# Substitutions in a minibinder against a PE family protein

The target is a PE family protein from Pseudonocardiaceae, or possibly one domain of it.

Target sequence: MDHSWEPSHPLEAVYRARDALQEAVTEQPHMDLTKQDLPSYGRALRATLDNLGDLARLLSEQVDRIDRDRLYRGTLSDHPYEVIDTAVDHLIELRRTLETAARHTESYRSDAEHVHHNTRDEHRPRED

Starting binder: DELEEILRILSRMYDFIADLYEAAEAIAEDEDEDSEETRRLIEALRGVLVRISDARSAIRELMQ

Computed backbone of the complex, before any changes:
Amino acid sequence: MDHSWEPSHPLEAVYRARDALQEAVTEQPHMDLTKQDLPSYGRALRATLDNLGDLARLLSEQVDRIDRDRLYRGTLSDHPYEVIDTAVDHLIELRRTLETAARHTESYRSDAEHVHHNTRDEHRPRED
Amino acid sequence: DELEEILRILSRMYDFIADLYEAAEAIAEDEDEDSEETRRLIEALRGVLVRISDARSAIRELMQ
């Protein structure tokens, strides 16, 4: 392992994260996903959703750079920029929705831990 | 073809999010541990699936 590794393309990093999480999800149905396991899956889920959000951003940039000259040659009365802008807008919204899902994954993990402690403390306002 | 590559990537995202959505729904049903946070996560995942479908449709329109 003496090679200097080039930085992974973000697409490849997302594929690796997807495959790893897919494998973990497949094994977890056999083990019955439970609340006890959710903190570990919450972190992996959050990281994966963040990576997918970054991928959606990169895809929006790639679509925005499409050679508009080729689109112009194919249409005279169409508005090719509007079609490109619509695709870019959907990818931007995808990124934002993935970010929202990632935040819910983090909030879900944190609340599960607090509920466990609150049940044990019986109305104590806080730990010391 | 760049657009075809983008469609393939979005389809892999779709498959991943769909599997995650189904697993989260199965946990919520089987455990009878119905929490508001679980519902919000499931709703966000469903929203991601809709957004991926919209993005794929728009990109397919670019290809026609």

All structures and binding effects described here are computed predictions, not measurements.

## Contacts with the target's leucines

Round 1 applies Ile9Trp/Ile17Leu/Ala23Val to the starting binder, the first incumbent. Ile9 rests on target Leu55 and Leu59, Ile17 grazes target Leu49, Leu52 and Leu98, and Ala23 meets target Leu33. Computed binding goes down sharply. Trp9 keeps target Leu55 but trades Leu59 for Val14 and Tyr15, Leu17 settles against target Leu52, and Val23 has no stable partner. The indole may be too bulky for its site, though any of the three substitutions could be responsible.

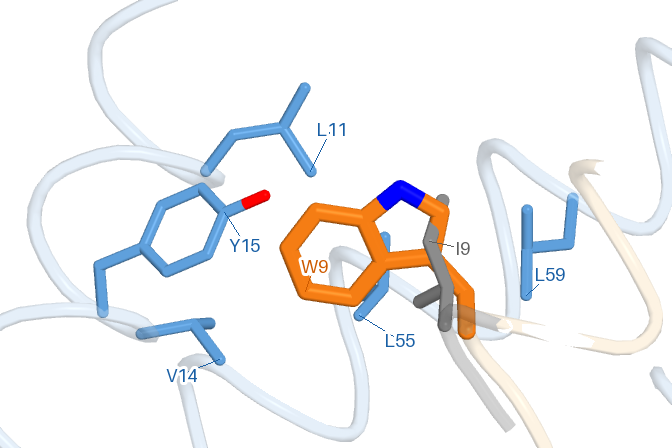
Ile9Trp near target Val14, Tyr15, Leu55 and Leu59, with the old side chain gray, the new one orange and the target's residues blue. Throughout, dashed lines are the polar contacts of just the one model drawn; the text follows the consensus of the predictions, so the two can differ.

Round 2 is Leu3Arg/Ile17Val/Val48Leu. Leu3 brushes target Ile66, Ile17 has its light leucine contacts, and Val48 sits against target Thr97 and Leu98. Predicted affinity is far lower, and the binder cannot be placed reliably. Crowding by the longer Leu48 is one possible cause, but there are no trustworthy contacts to check.

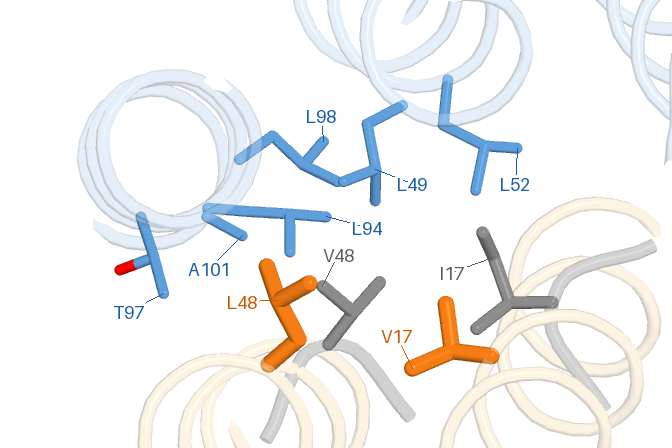
Val48Leu and Ile17Val with target Leu49, Leu52, Thr97 and Leu98.

Round 3, Leu41Ala/Ala55Leu, changes the residues lying on target Thr105 and Leu91, respectively. The pair is predicted to be severely damaging, leaving no dependable binding arrangement. Shrinking residue 41 may open a cavity, while enlarging residue 55 may push the helices apart.

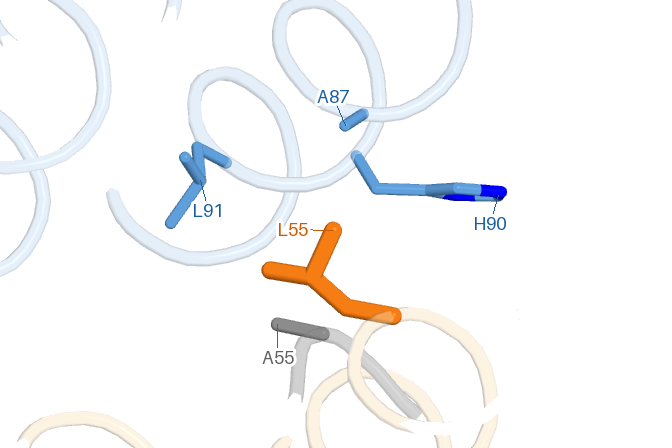
Ala55Leu beside target Ala87, His90 and Leu91.

Round 4 tests Ile9Asn/Asp19Ser/Leu62Trp. Ile9 covers target Leu55 and Leu59, Asp19 has no regular partner, and Leu62 lies against target Val83 and Ile84. Computed binding falls a long way. Trp62 keeps those neighbors and adds target Val63 and Asp67, while Ser19 skims target Arg18. Asn9 loses its hold on the leucines, which makes a polar amide at this oily site a plausible culprit.

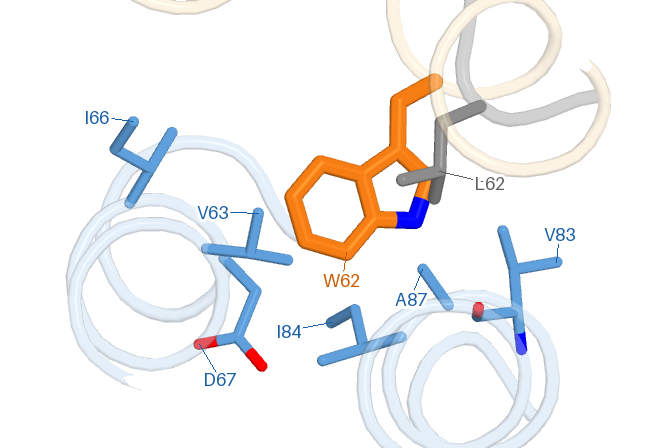
Leu62Trp among target Val63, Asp67, Val83 and Ile84.

In round 5, Ile6Thr/Leu41Thr/Gly47His replaces the residues resting on target Leu59 and Thr105, and a glycine just within reach of target Thr97. Predicted affinity is lower. Both new threonines make only faint contact, and His47 engages no more than glycine did. The shorter, more polar side chains probably bury less nonpolar surface.

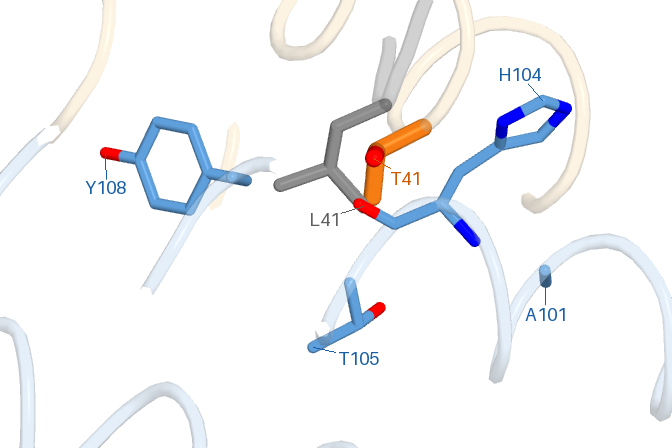
Leu41Thr near target His104, Thr105 and Tyr108.

Round 6 brings Ile6Arg/Glu31Gly/Arg51Tyr. Ile6 contacts target Leu59, loop residue Glu31 grazes target Thr34, and Arg51 lies along target Glu93 and Leu94. The set is predicted to be highly damaging, and the binder's position becomes uncertain. A charge beside target Leu59 could be costly, as could removing the positive charge near target Glu93.

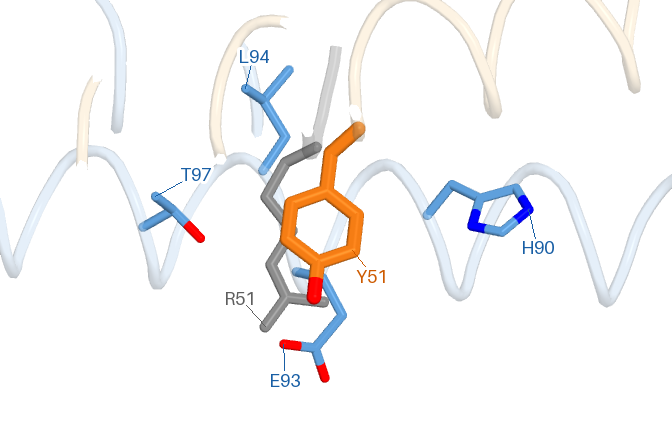
Arg51Tyr with target His90, Glu93, Leu94 and Thr97.

## The end of helix 2 and the middle of helix 1

Round 7 is Asp54Phe/Glu61Tyr, at acidic residues touching target His90 and Val83, respectively. The pair is predicted to be tolerated, with no clear gain, so the incumbent stays. Each ring keeps the old partner and finds no other, suggesting that extra bulk has little to grip at these sites.

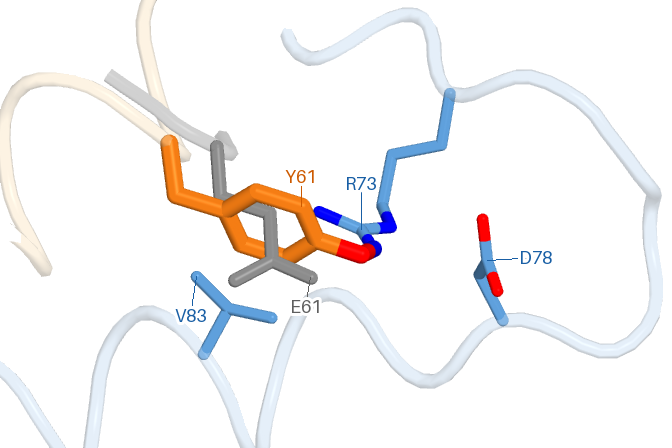
Glu61Tyr near target Arg73, Asp78 and Val83.

Round 8 combines Met13Ala/Arg40Thr/Ile52Phe. Met13 nestles against target Leu52 and Leu55, Arg40 against target His104, and Ile52 against target Leu94. Computed binding goes down. Thr40 and Phe52 retain their partners, but Ala13 hardly reaches the target. Contacts also shift nearby, with binder Ile9 leaving target Leu59 and binder Phe16 leaving target Leu52. Losing methionine's long nonpolar chain likely contributes.

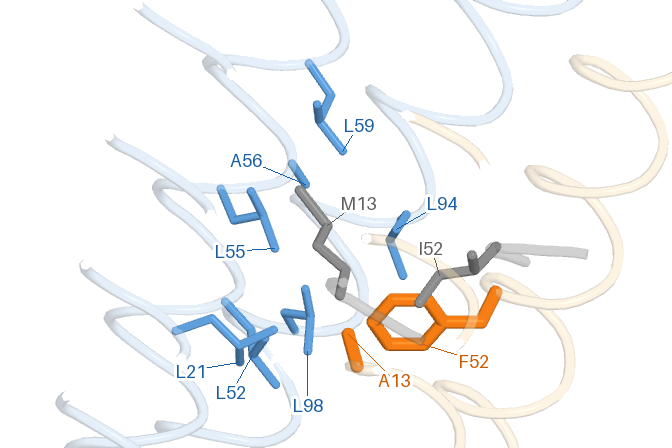
Met13Ala and Ile52Phe with target Leu52, Leu55 and Leu94.

Round 9 introduces Phe16Ile/Thr38Glu/Asp54Arg. Phe16 spans target Leu21, Thr48 and Leu52, Thr38 brushes target Tyr108, and Asp54 meets target His90. Predicted affinity is lower. Ile16 exchanges target Thr48 for Val25, Glu38 presses on target Tyr108, and Arg54 stays with target His90. The loss of the ring at 16 may matter, but the contacts give no clear explanation.

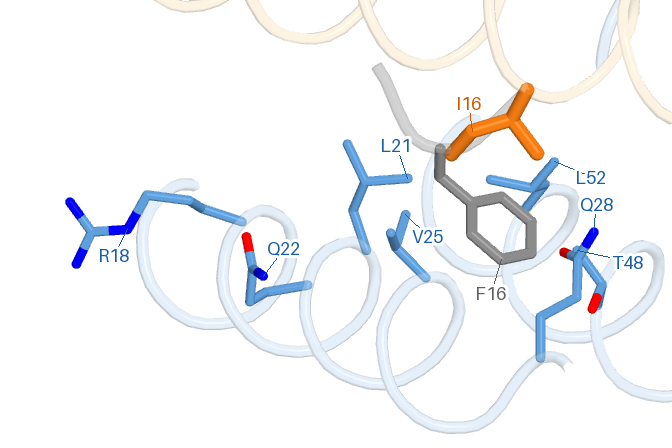
Phe16Ile among target Leu21, Val25, Thr48 and Leu52.

Round 10 is Leu20Thr/Leu62Trp, where Leu20 touches target Leu45 and Leu62 touches target Val83 and Ile84. Computed binding is about level, and the incumbent is kept. The binder shifts on the target, and both residues hold their partners, with Trp62 also reaching target Ile66 and Arg70. Tryptophan can apparently fit here, which points toward the other substitutions in round 4.

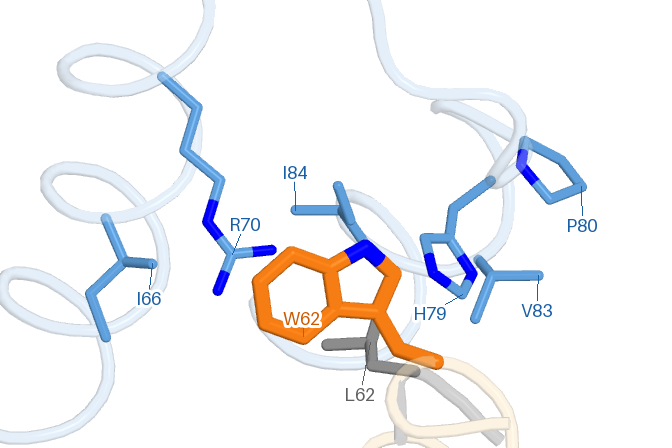
Leu62Trp with target Ile66, Arg70, Val83 and Ile84, the old binder overlaid on the new pose.

## The start and middle of helix 2

Round 11 applies Glu37Pro/Gly47Ala/Val50Ile. Glu37 lies on target Tyr108, close to the like charge of target Asp111. Gly47 grazes target Thr97, and Val50 has no consistent contact. The set is predicted to be advantageous and becomes the incumbent. Pro37 rests against both target Tyr108 and Asp111, and binder Thr38 now leans on that tyrosine too, while positions 47 and 50 gain no contact. Relief of charge repulsion is a likely contributor. Proline also suits the start of a helix, and alanine favors helix more than glycine does, so the credit may be shared.

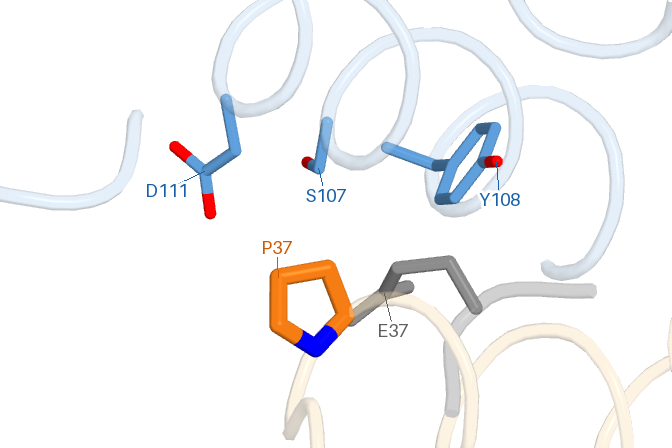
Glu37Pro beside target Ser107, Tyr108 and Asp111.

Round 12 makes Ile17Tyr/Arg51Thr/Ala55Gln in this new incumbent. Ile17 lightly touches target Leu49, Leu52 and Leu98, Arg51 runs along target Glu93, Leu94 and Thr97, and Ala55 faces target Leu91. Predicted affinity is much lower, with no convincing placement of the binder. As in rounds 3 and 6, enlarging Ala55 or replacing Arg51 accompanies a large loss. A tyrosine crowded among the leucines could also be the cause.

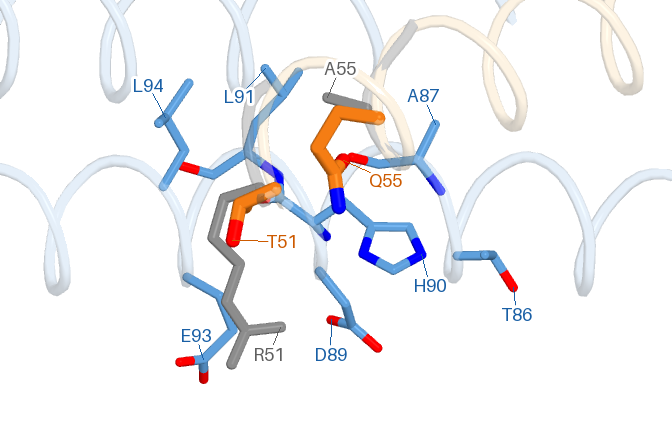
Arg51Thr and Ala55Gln near target His90, Leu91, Glu93 and Leu94, the variant overlaid on the earlier design's pose.

## Along helix 1

Round 13 tests Ile9Val/Arg12Phe. In the incumbent, Ile9 contacts target Val14, Arg18, Leu55 and Leu59, and Arg12 skims target Arg18, Leu21 and Gln22. The pair is predicted to be tolerated but does not displace the incumbent. Val9 keeps only target Leu55, while Phe12 lies against target Arg18 and Leu21. Packing gained at 12 may offset packing lost at 9.

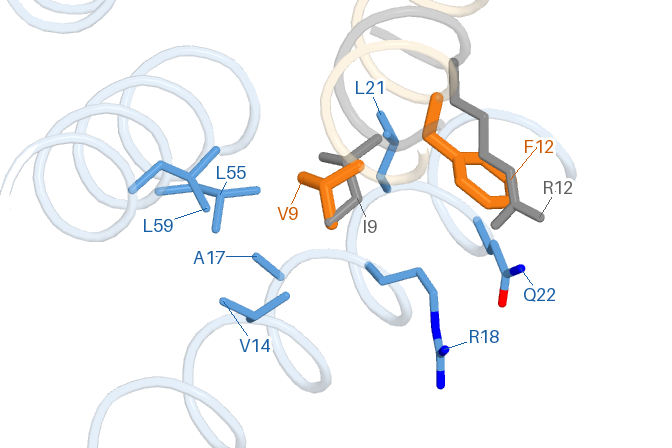
Ile9Val and Arg12Phe with target Arg18, Leu21, Leu55 and Leu59.

Round 14 is Asp19Phe/Ala24Phe/Leu62Ile. Neither Asp19 nor Ala24 has a lasting target contact, and Leu62 sits on target Val83 and Ile84. Computed binding goes up, and all three substitutions are carried forward. Phe19 reaches target Gln28, Met31 and Leu33, Phe24 reaches target Leu38 and Tyr108, and Ile62 adds target Leu71 to its neighbors. The rings probably help by covering largely nonpolar surface that the short side chains could not reach, although no single effect is isolated.

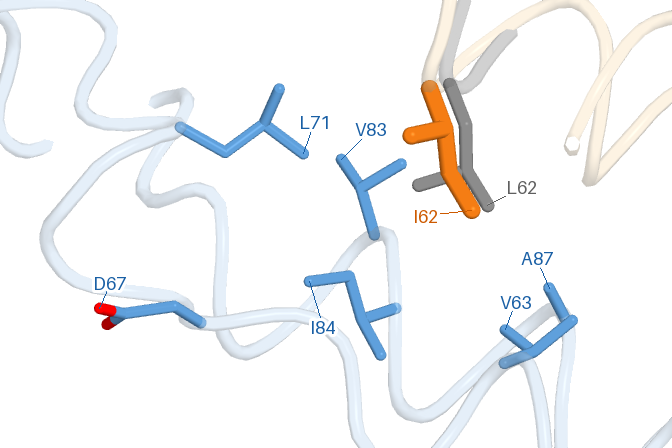
Leu62Ile near target Leu71, Val83 and Ile84.

Round 15, Phe16Tyr/Leu20Ala, alters neighbors one helical turn apart. Phe16 contacts target Leu21, Ala24, Thr48 and Leu52, and Leu20 contacts target Leu45. Predicted affinity is higher, making this the incumbent. Tyr16 leaves target Leu52 but picks up Val25, Gln28 and Leu45. It forms a hydrogen bond to target Thr48 and a backbone hydrogen bond with target Gln28. Ala20 still touches target Leu45, and binder Phe24 adds target Tyr41. The smaller residue 20 may make room for a ring whose hydroxyl can pair with the target's polar groups.

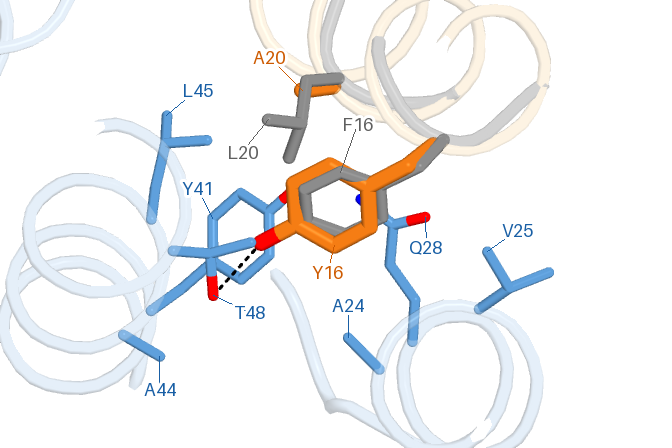
Phe16Tyr and Leu20Ala among target Val25, Gln28, Leu45 and Thr48.

Round 16 tries Glu2Leu/Ile17Val/Phe24Leu. Glu2 has no settled partner, Ile17 grazes its three target leucines, and Phe24 touches target Leu38, Tyr41, Leu45 and Tyr108. Computed binding is essentially unchanged, so the incumbent stands. Leu2 and Val17 make only glancing contacts, and Leu24 keeps just target Tyr108. The contacts do not explain why this loss of packing costs so little. Since Val17 is tolerated here, Arg3 and Leu48 become the likelier causes of the drop in round 2.

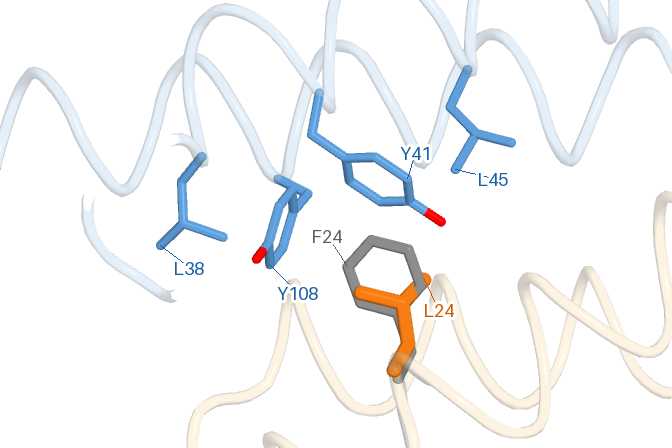
Phe24Leu with target Leu38, Tyr41, Leu45 and Tyr108.

## The whole interface

The best design comes from round 15 and carries Phe16Tyr/Asp19Phe/Leu20Ala/Ala24Phe/Glu37Pro/Gly47Ala/Val50Ile/Leu62Ile. Its predicted binding is far better than the starting binder's, and its interface is modelled with confidence.

Final binder: DELEEILRILSRMYDYIAFAYEAFEAIAEDEDEDSEPTRRLIEALRAVLIRISDARSAIREIMQ

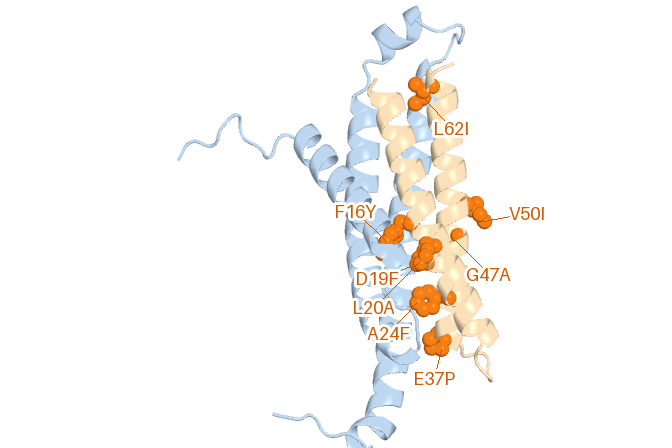
The final complex, with the target pale blue, the binder pale orange and the side chains that differ from the start shown as orange spheres.

The predictions favor two helices with closely fitted nonpolar faces, though every lesson comes from grouped substitutions. On helix 1, medium to long nonpolar side chains at binder positions 6, 9 and 13 cover target Leu52, Leu55 and Leu59. Tyr16, paired with a small residue at 20, adds hydrogen bonds to target Thr48 and Gln28. Large hydrophobic residues at 19 and 24 extend the interface toward target Leu33, Leu38 and Tyr108, with leucine also tolerated at 24.

On helix 2, the predictions favor uncharged Pro37 beside target Asp111, Leu41 against target Thr105, and compact Val48 and Ala55 against target Leu98 and Leu91. Arg51 forms a salt bridge with target Glu93, and a hydrophobic residue at 62 covers target Val83 and Ile84. Rings at 54 and 61 bring no predicted gain. The changes to avoid are polar residues at 6 or 9, tryptophan at 9, shortening 13 or 41, enlarging 48 or 55, replacing Arg51, and a negative charge next to target Asp111.